# Side-chain replacements in a nanobody designed against YbeY

The starting design is a 125-residue nanobody modelled against a largely helical surface of the endoribonuclease YbeY from unclassified Candidatus Dependentiae.

Target sequence: MIFIKNSQKKIKIDINKIEQKLQKLLNFLKMKDFDVSLWFTTDTTIRKFNKKYRKKDKATDILSFPYHVHLKPGQKIEIKTEEDNNLGDIIISLKFVKKHSELDGVDFNLYINILLVHGIAHLLGYDHETDSDFKVMQKFEKSLLSEICGKN

Starting nanobody: QVQLVESGGGSVQAGGSLRLSCAASGSTFPIYGYGWFRQAPGKEREGVAALNTYYDLTYYADSVKGRFTVSLDNAKNTVYLQMNSLKPEDTALYYCAADTGASLAMSLPEDYEYWGQGTQVTVSA

Numbering is sequential along each chain and follows no antibody scheme. In the binder's CDR1, P30 and Y32 rest against target F134. In CDR2, Y54 and Y55 hydrogen-bond to target E141, and D56 pairs with target K142. In CDR3, L104 lies against target Y111 and I114, while M106 and S107 hydrogen-bond to target D104. All structures and binding effects here are computed, not measured. Each candidate is built on the best design so far, called the current lead.

1. The binder bearing Y54→R in CDR2 is predicted to outperform the starting design and becomes the current lead. Arginine keeps the tyrosine's contact with target F134, turns the hydrogen bond to target E141 into a salt bridge, and takes over binder Y55's bond to target H118. Pairing with the glutamate plausibly explains the gain, although binder D56 loses its salt bridge.

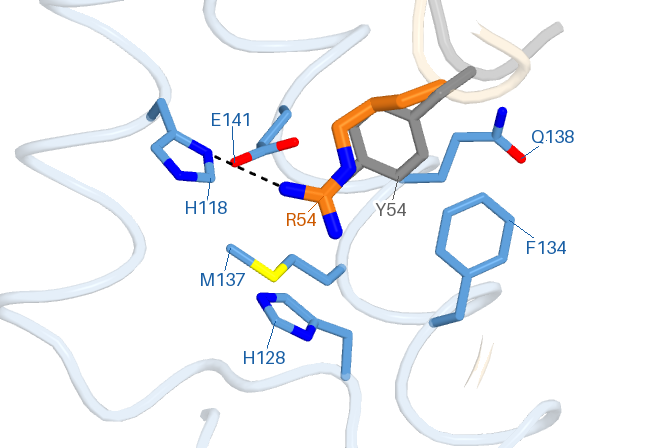
Y54→R, with the old side chain in gray, the new one in orange, and target residues including H118, F134 and E141 in blue. Only one of the repeated predictions is pictured each time, with dashes for its possible hydrogen bonds; the text goes by what most predictions agree on, which may be fewer bonds.

2. In silico, the affinity of the CDR3 variant L104→Y falls far below that of the current lead. Tyrosine retains the leucine's contacts with target D61, Y111 and I114 and also reaches target L115 and H118. Added contacts need not mean a better fit: the larger, more polar ring may crowd a site suited to leucine.

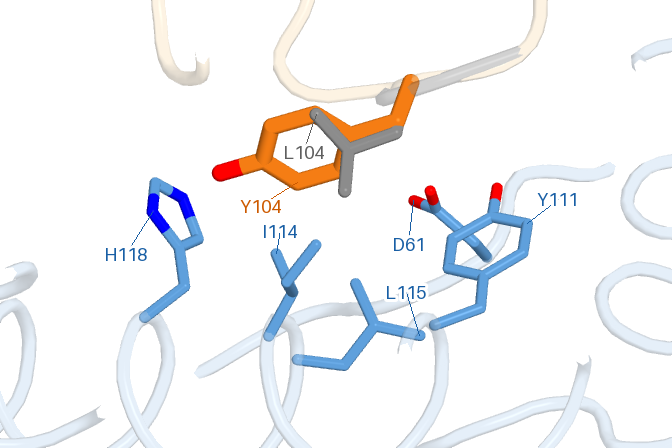
L104→Y beside target D61, Y111, I114, L115 and H118.

3. Introduced into the current lead, R54→L and L57→F produce a predicted loss in binding. Within CDR2, phenylalanine gains packing against target V106 and I114, but leucine cannot reproduce the arginine's bonds to target H118 and E141. Their loss is a likely cause, though the replacements are not tested separately.

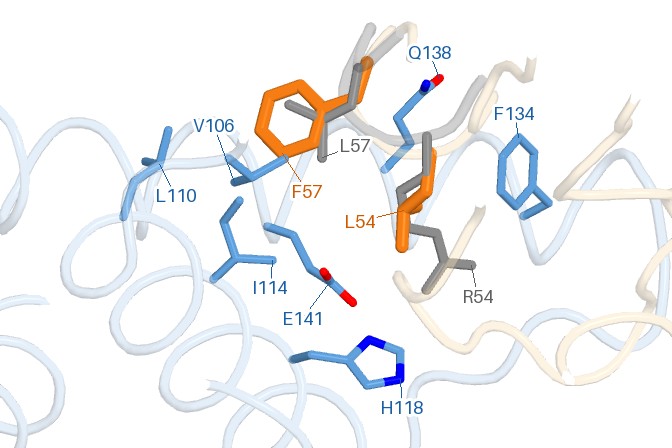
R54→L and L57→F near target V106, I114, H118 and E141.

4. For the CDR1 candidate with P30→S and Y32→D, predicted affinity is higher than the current lead's, and both replacements are carried forward. Serine stays against target F134 and adds a backbone-to-backbone hydrogen bond with target E129. Aspartate gives up the tyrosine's packing but still bonds to target H128. Small polar residues may suit this polar target loop, though neither earns the credit alone.

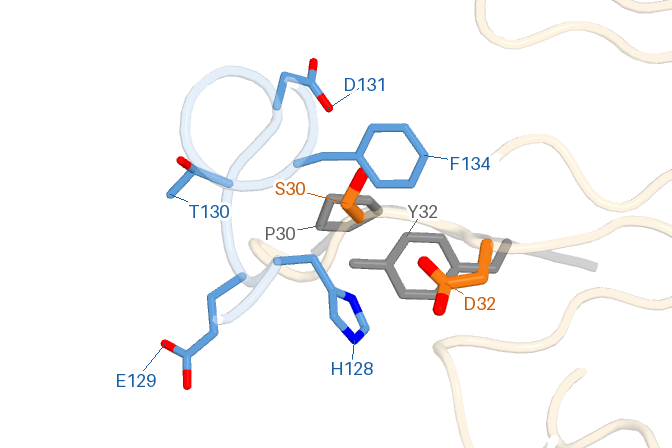
P30→S and Y32→D beside target H128, E129 and F134.

5. The binder bearing D56→I and S103→G is predicted to fare far worse than the current lead. Isoleucine in CDR2 trades a salt bridge with target K142 for contact with target Q138, and glycine in CDR3 loses the serine's contact with target F96. Either loss could matter, as could the extra flexibility of glycine.

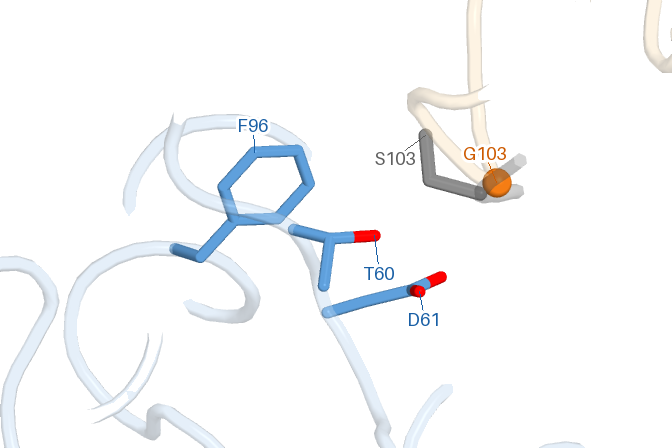
S103→G near target T60, D61 and F96.

6. With T28→D, T53→N, L57→V and T58→D, computed affinity declines sharply relative to the current lead. Asparagine adds contact with target F134, while binder positions 28, 57 and 58, already peripheral, engage even less. CDR3 also loses contacts with target T60 and F96. The damage may be indirect, and these changes single out no one replacement.

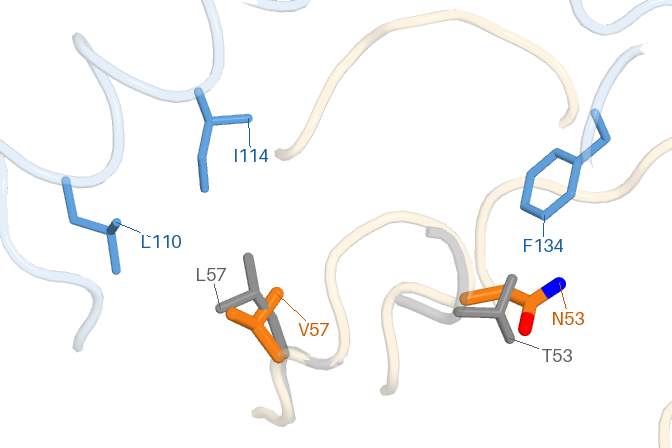
T53→N and L57→V with target L110, I114 and F134.

7. Introduced into the current lead, T28→G and T53→I produce a predicted gain in binding, and both are kept. Binder position 28 remains at the margin, near target E129. Isoleucine preserves the backbone hydrogen bond to target Q138 and settles against target F134. Hydrophobic packing on that ring is a reasonable explanation, although a contribution from glycine cannot be excluded.

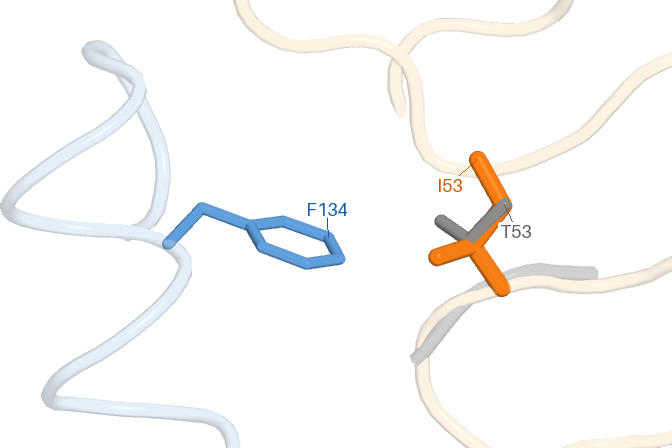
T53→I beside target F134.

8. For the candidate with G28→P, R54→Y, Y55→N and Y59→K, predicted affinity is far lower than the current lead's. Proline makes no lasting contact, and lysine adds a bond to the backbone of target L103. Binder position 54 loses its salt bridge to target E141, and position 55 its hydrogen bonds to target H118 and E141. Leaving that glutamate without these partners probably contributes.

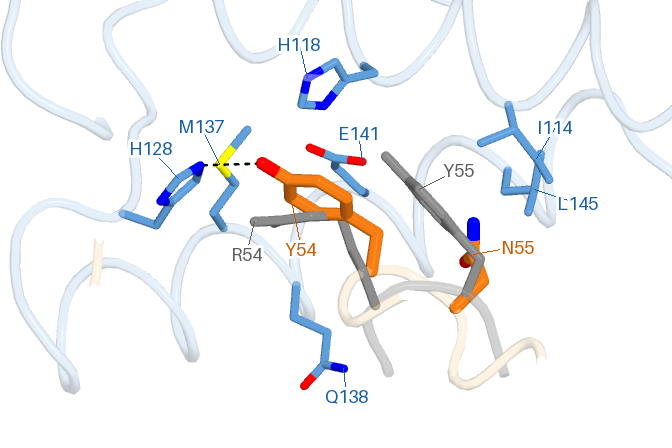
R54→Y and Y55→N among target I114, H118, H128, M137 and E141.

9. The binder bearing L57→P and S103→R is predicted to underperform the current lead by a wide margin. Beforehand, the leucine only grazes target V106, L110 and I114, and the serine lies against target F96. The candidate yields no reliable bound structure, so contacts cannot explain the result. Proline might distort CDR2, or arginine might be too large for its site.

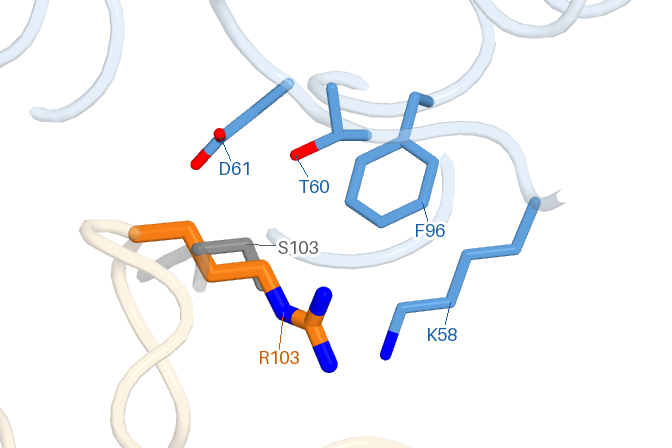
S103→R with target K58, T60, D61 and F96.

10. In silico, the F29→S variant's affinity is on par with that of the current lead, which stays in place. Both side chains merely brush target E129. This CDR1 position apparently contributes little to the interface, so even removing an aromatic ring is tolerated.

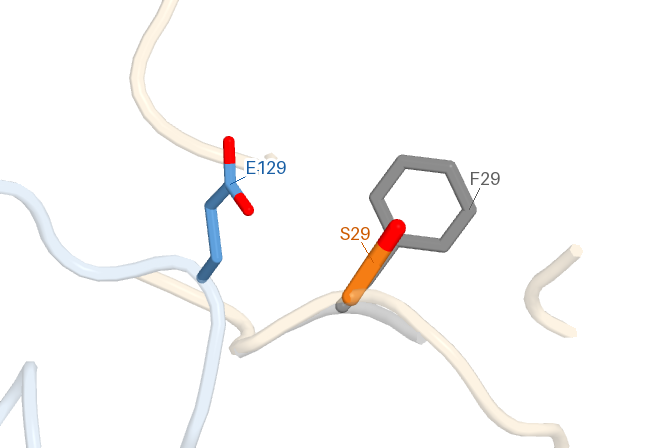
F29→S near target E129.

11. Introduced into the current lead, S30→M and D111→S weaken predicted binding. Methionine lies against target D131 and F134 but lacks the serine's hydrogen bond to the backbone of target H128. Binder position 111, in CDR3, is marginal in either form, although other contacts in that loop shift. The missing hydrogen bond is one possible cause.

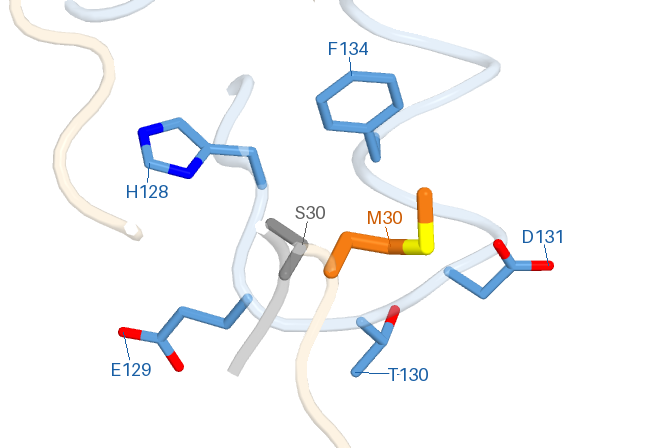
S30→M beside target H128, D131 and F134.

12. For the candidate with D32→G, G101→F, S103→A and L104→V, expected affinity is much lower than the current lead's. The original binder residues 32, 103 and 104 meet target F134, F96 and Y111 respectively, while binder G101 skims target H128. No dependable pose emerges afterward, leaving the cause unresolved.

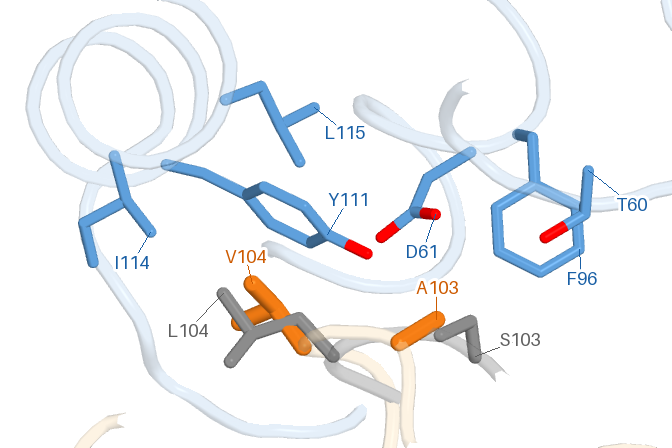
L104→V and S103→A with target D61, F96, Y111 and I114.

13. The binder bearing A102→L in CDR3 is predicted to perform like the current lead and is not adopted. Alanine and leucine make the same hydrogen bond to target T60. That bond uses the binder's backbone, which may be why the larger side chain matters little.

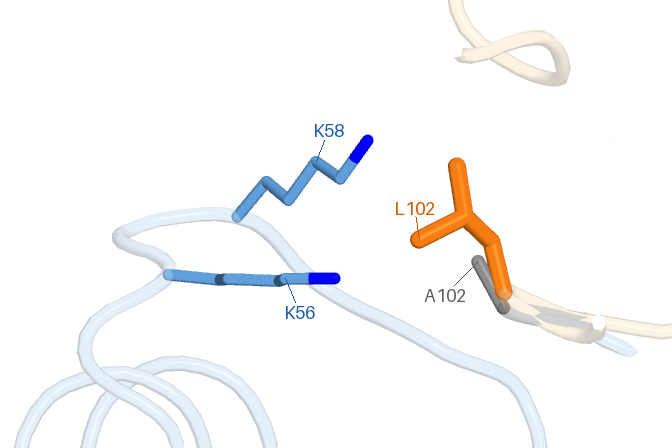
A102→L near target K56 and K58.

14. The computed affinity of the S30→T variant roughly matches that of the current lead, so serine stays. Threonine keeps the contact with target F134 and exchanges the bond to target H128 for bonds to target E129 and D131. Either small hydroxyl-bearing residue seems able to find partners along this loop.

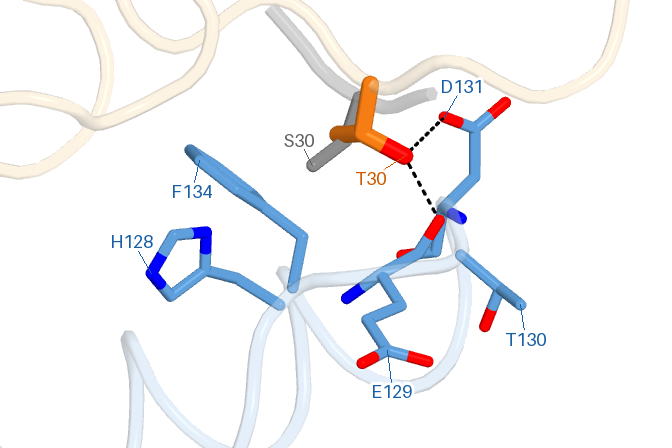
S30→T beside target H128, E129, D131 and F134.

15. Introduced into the current lead, I53→Q, R54→Y, D56→W and A105→S produce a large predicted loss in binding. Glutamine retains the isoleucine's contacts, tryptophan scarcely reaches the target, and serine adds a hydrogen bond to target H100. Tyrosine packs broadly but offers target E141 a hydrogen bond in place of a salt bridge. This reverses the first candidate's replacement and probably accounts for part of the decline.

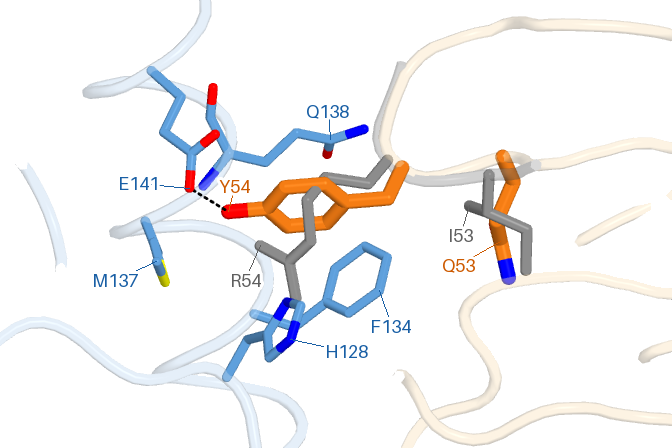
R54→Y and I53→Q among target F134, M137, Q138 and E141.

16. For the Y55→R candidate, predicted affinity is far lower than the current lead's. Arginine stays against target I114 and forms a salt bridge with target E141, but loses the tyrosine's hydrogen bond to target H118. Binder R54 already pairs with that glutamate, so another long, positive side chain may bring more repulsion and burial cost than attraction.

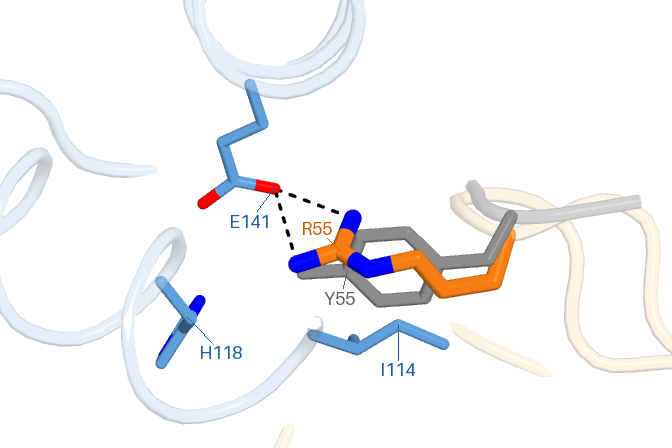
Y55→R beside target I114, H118 and E141.

17. The binder bearing F29→Y, Y55→A, A102→L and A105→G is predicted to outperform the current lead and takes its place. Binder position 29 remains peripheral. Alanine at 55 keeps contact with target I114 without the tyrosine's hydrogen bonds, leucine reaches target K56, and glycine gives up packing against target F96 and H100. Meanwhile, binder S30 and D32 gain hydrogen bonds along the target loop from H128 to D131. Smaller residues may let the binder seat differently, but no single replacement can be credited, and A102→L alone was neutral.

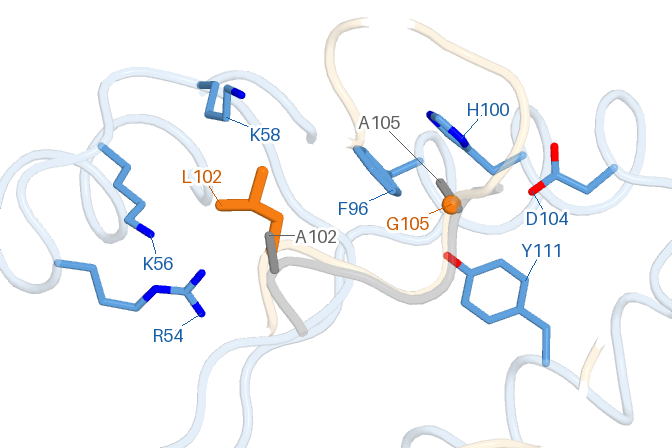
A102→L and A105→G with target K56, K58, F96 and H100.

18. In silico, the affinity of the variant with S30→L and S107→F drops steeply relative to the current lead. Leucine touches target E129 but forfeits the serine's hydrogen bonds to target H128, T130 and D131. Phenylalanine in CDR3 loses the bonds to target D104. Each puts a bulky hydrophobic group where a serine had polar partners, so both may contribute.

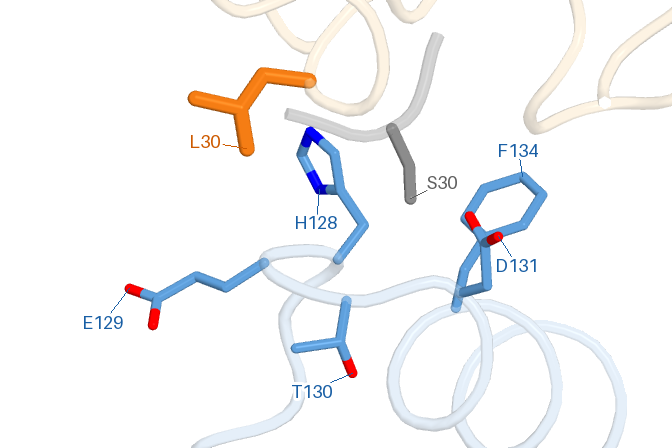
S30→L beside target H128, E129, T130 and D131.

The best design overall is candidate 17, which is predicted to bind far better than the start and has a confidently modelled interface. It carries T28→G, F29→Y, P30→S, Y32→D, T53→I, Y54→R, Y55→A, A102→L and A105→G.

Final nanobody: QVQLVESGGGSVQAGGSLRLSCAASGSGYSIDGYGWFRQAPGKEREGVAALNIRADLTYYADSVKGRFTVSLDNAKNTVYLQMNSLKPEDTALYYCAADTGLSLGMSLPEDYEYWGQGTQVTVSA

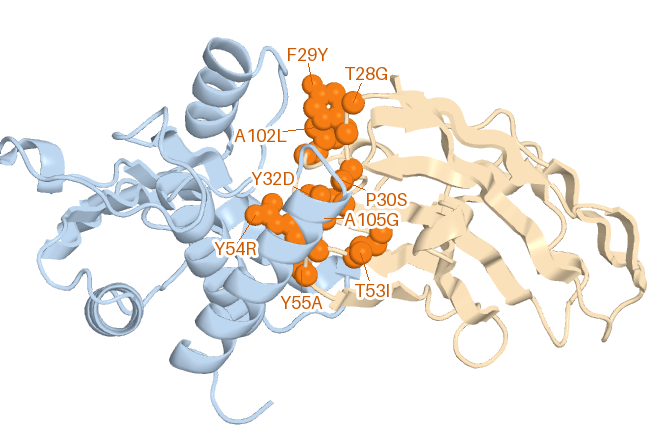
The final complex, with the target in pale blue, the binder in pale orange, and side chains that differ from the start as orange spheres.

Against this target, the predictions favor a small hydroxyl-bearing residue, serine or threonine, at binder position 30, facing the target loop from H128 to D131, with binder D32 bonding alongside. In CDR2 they favor arginine at 54 to pair with target E141, accompanied by isoleucine at 53 against target F134. Binder position 55 accommodates tyrosine or, in the final combination, alanine against target I114.

In CDR3, the favored design places leucine at 104 against target Y111, I114 and L115, and keeps serines at 103 and 107 beside target F96 and D104 respectively. Backbone hydrogen bonds to target T60 and D61 support this loop, and binder L108 covers target H100 and L103. Binder positions 29 and 102 appear tolerant. The clearest replacements to avoid are tyrosine at binder position 104 and arginine at 55. On the weaker evidence of combined replacements, the predictions also disfavor large hydrophobic residues at binder positions 30 and 107, and any of the tested departures from serine at 103.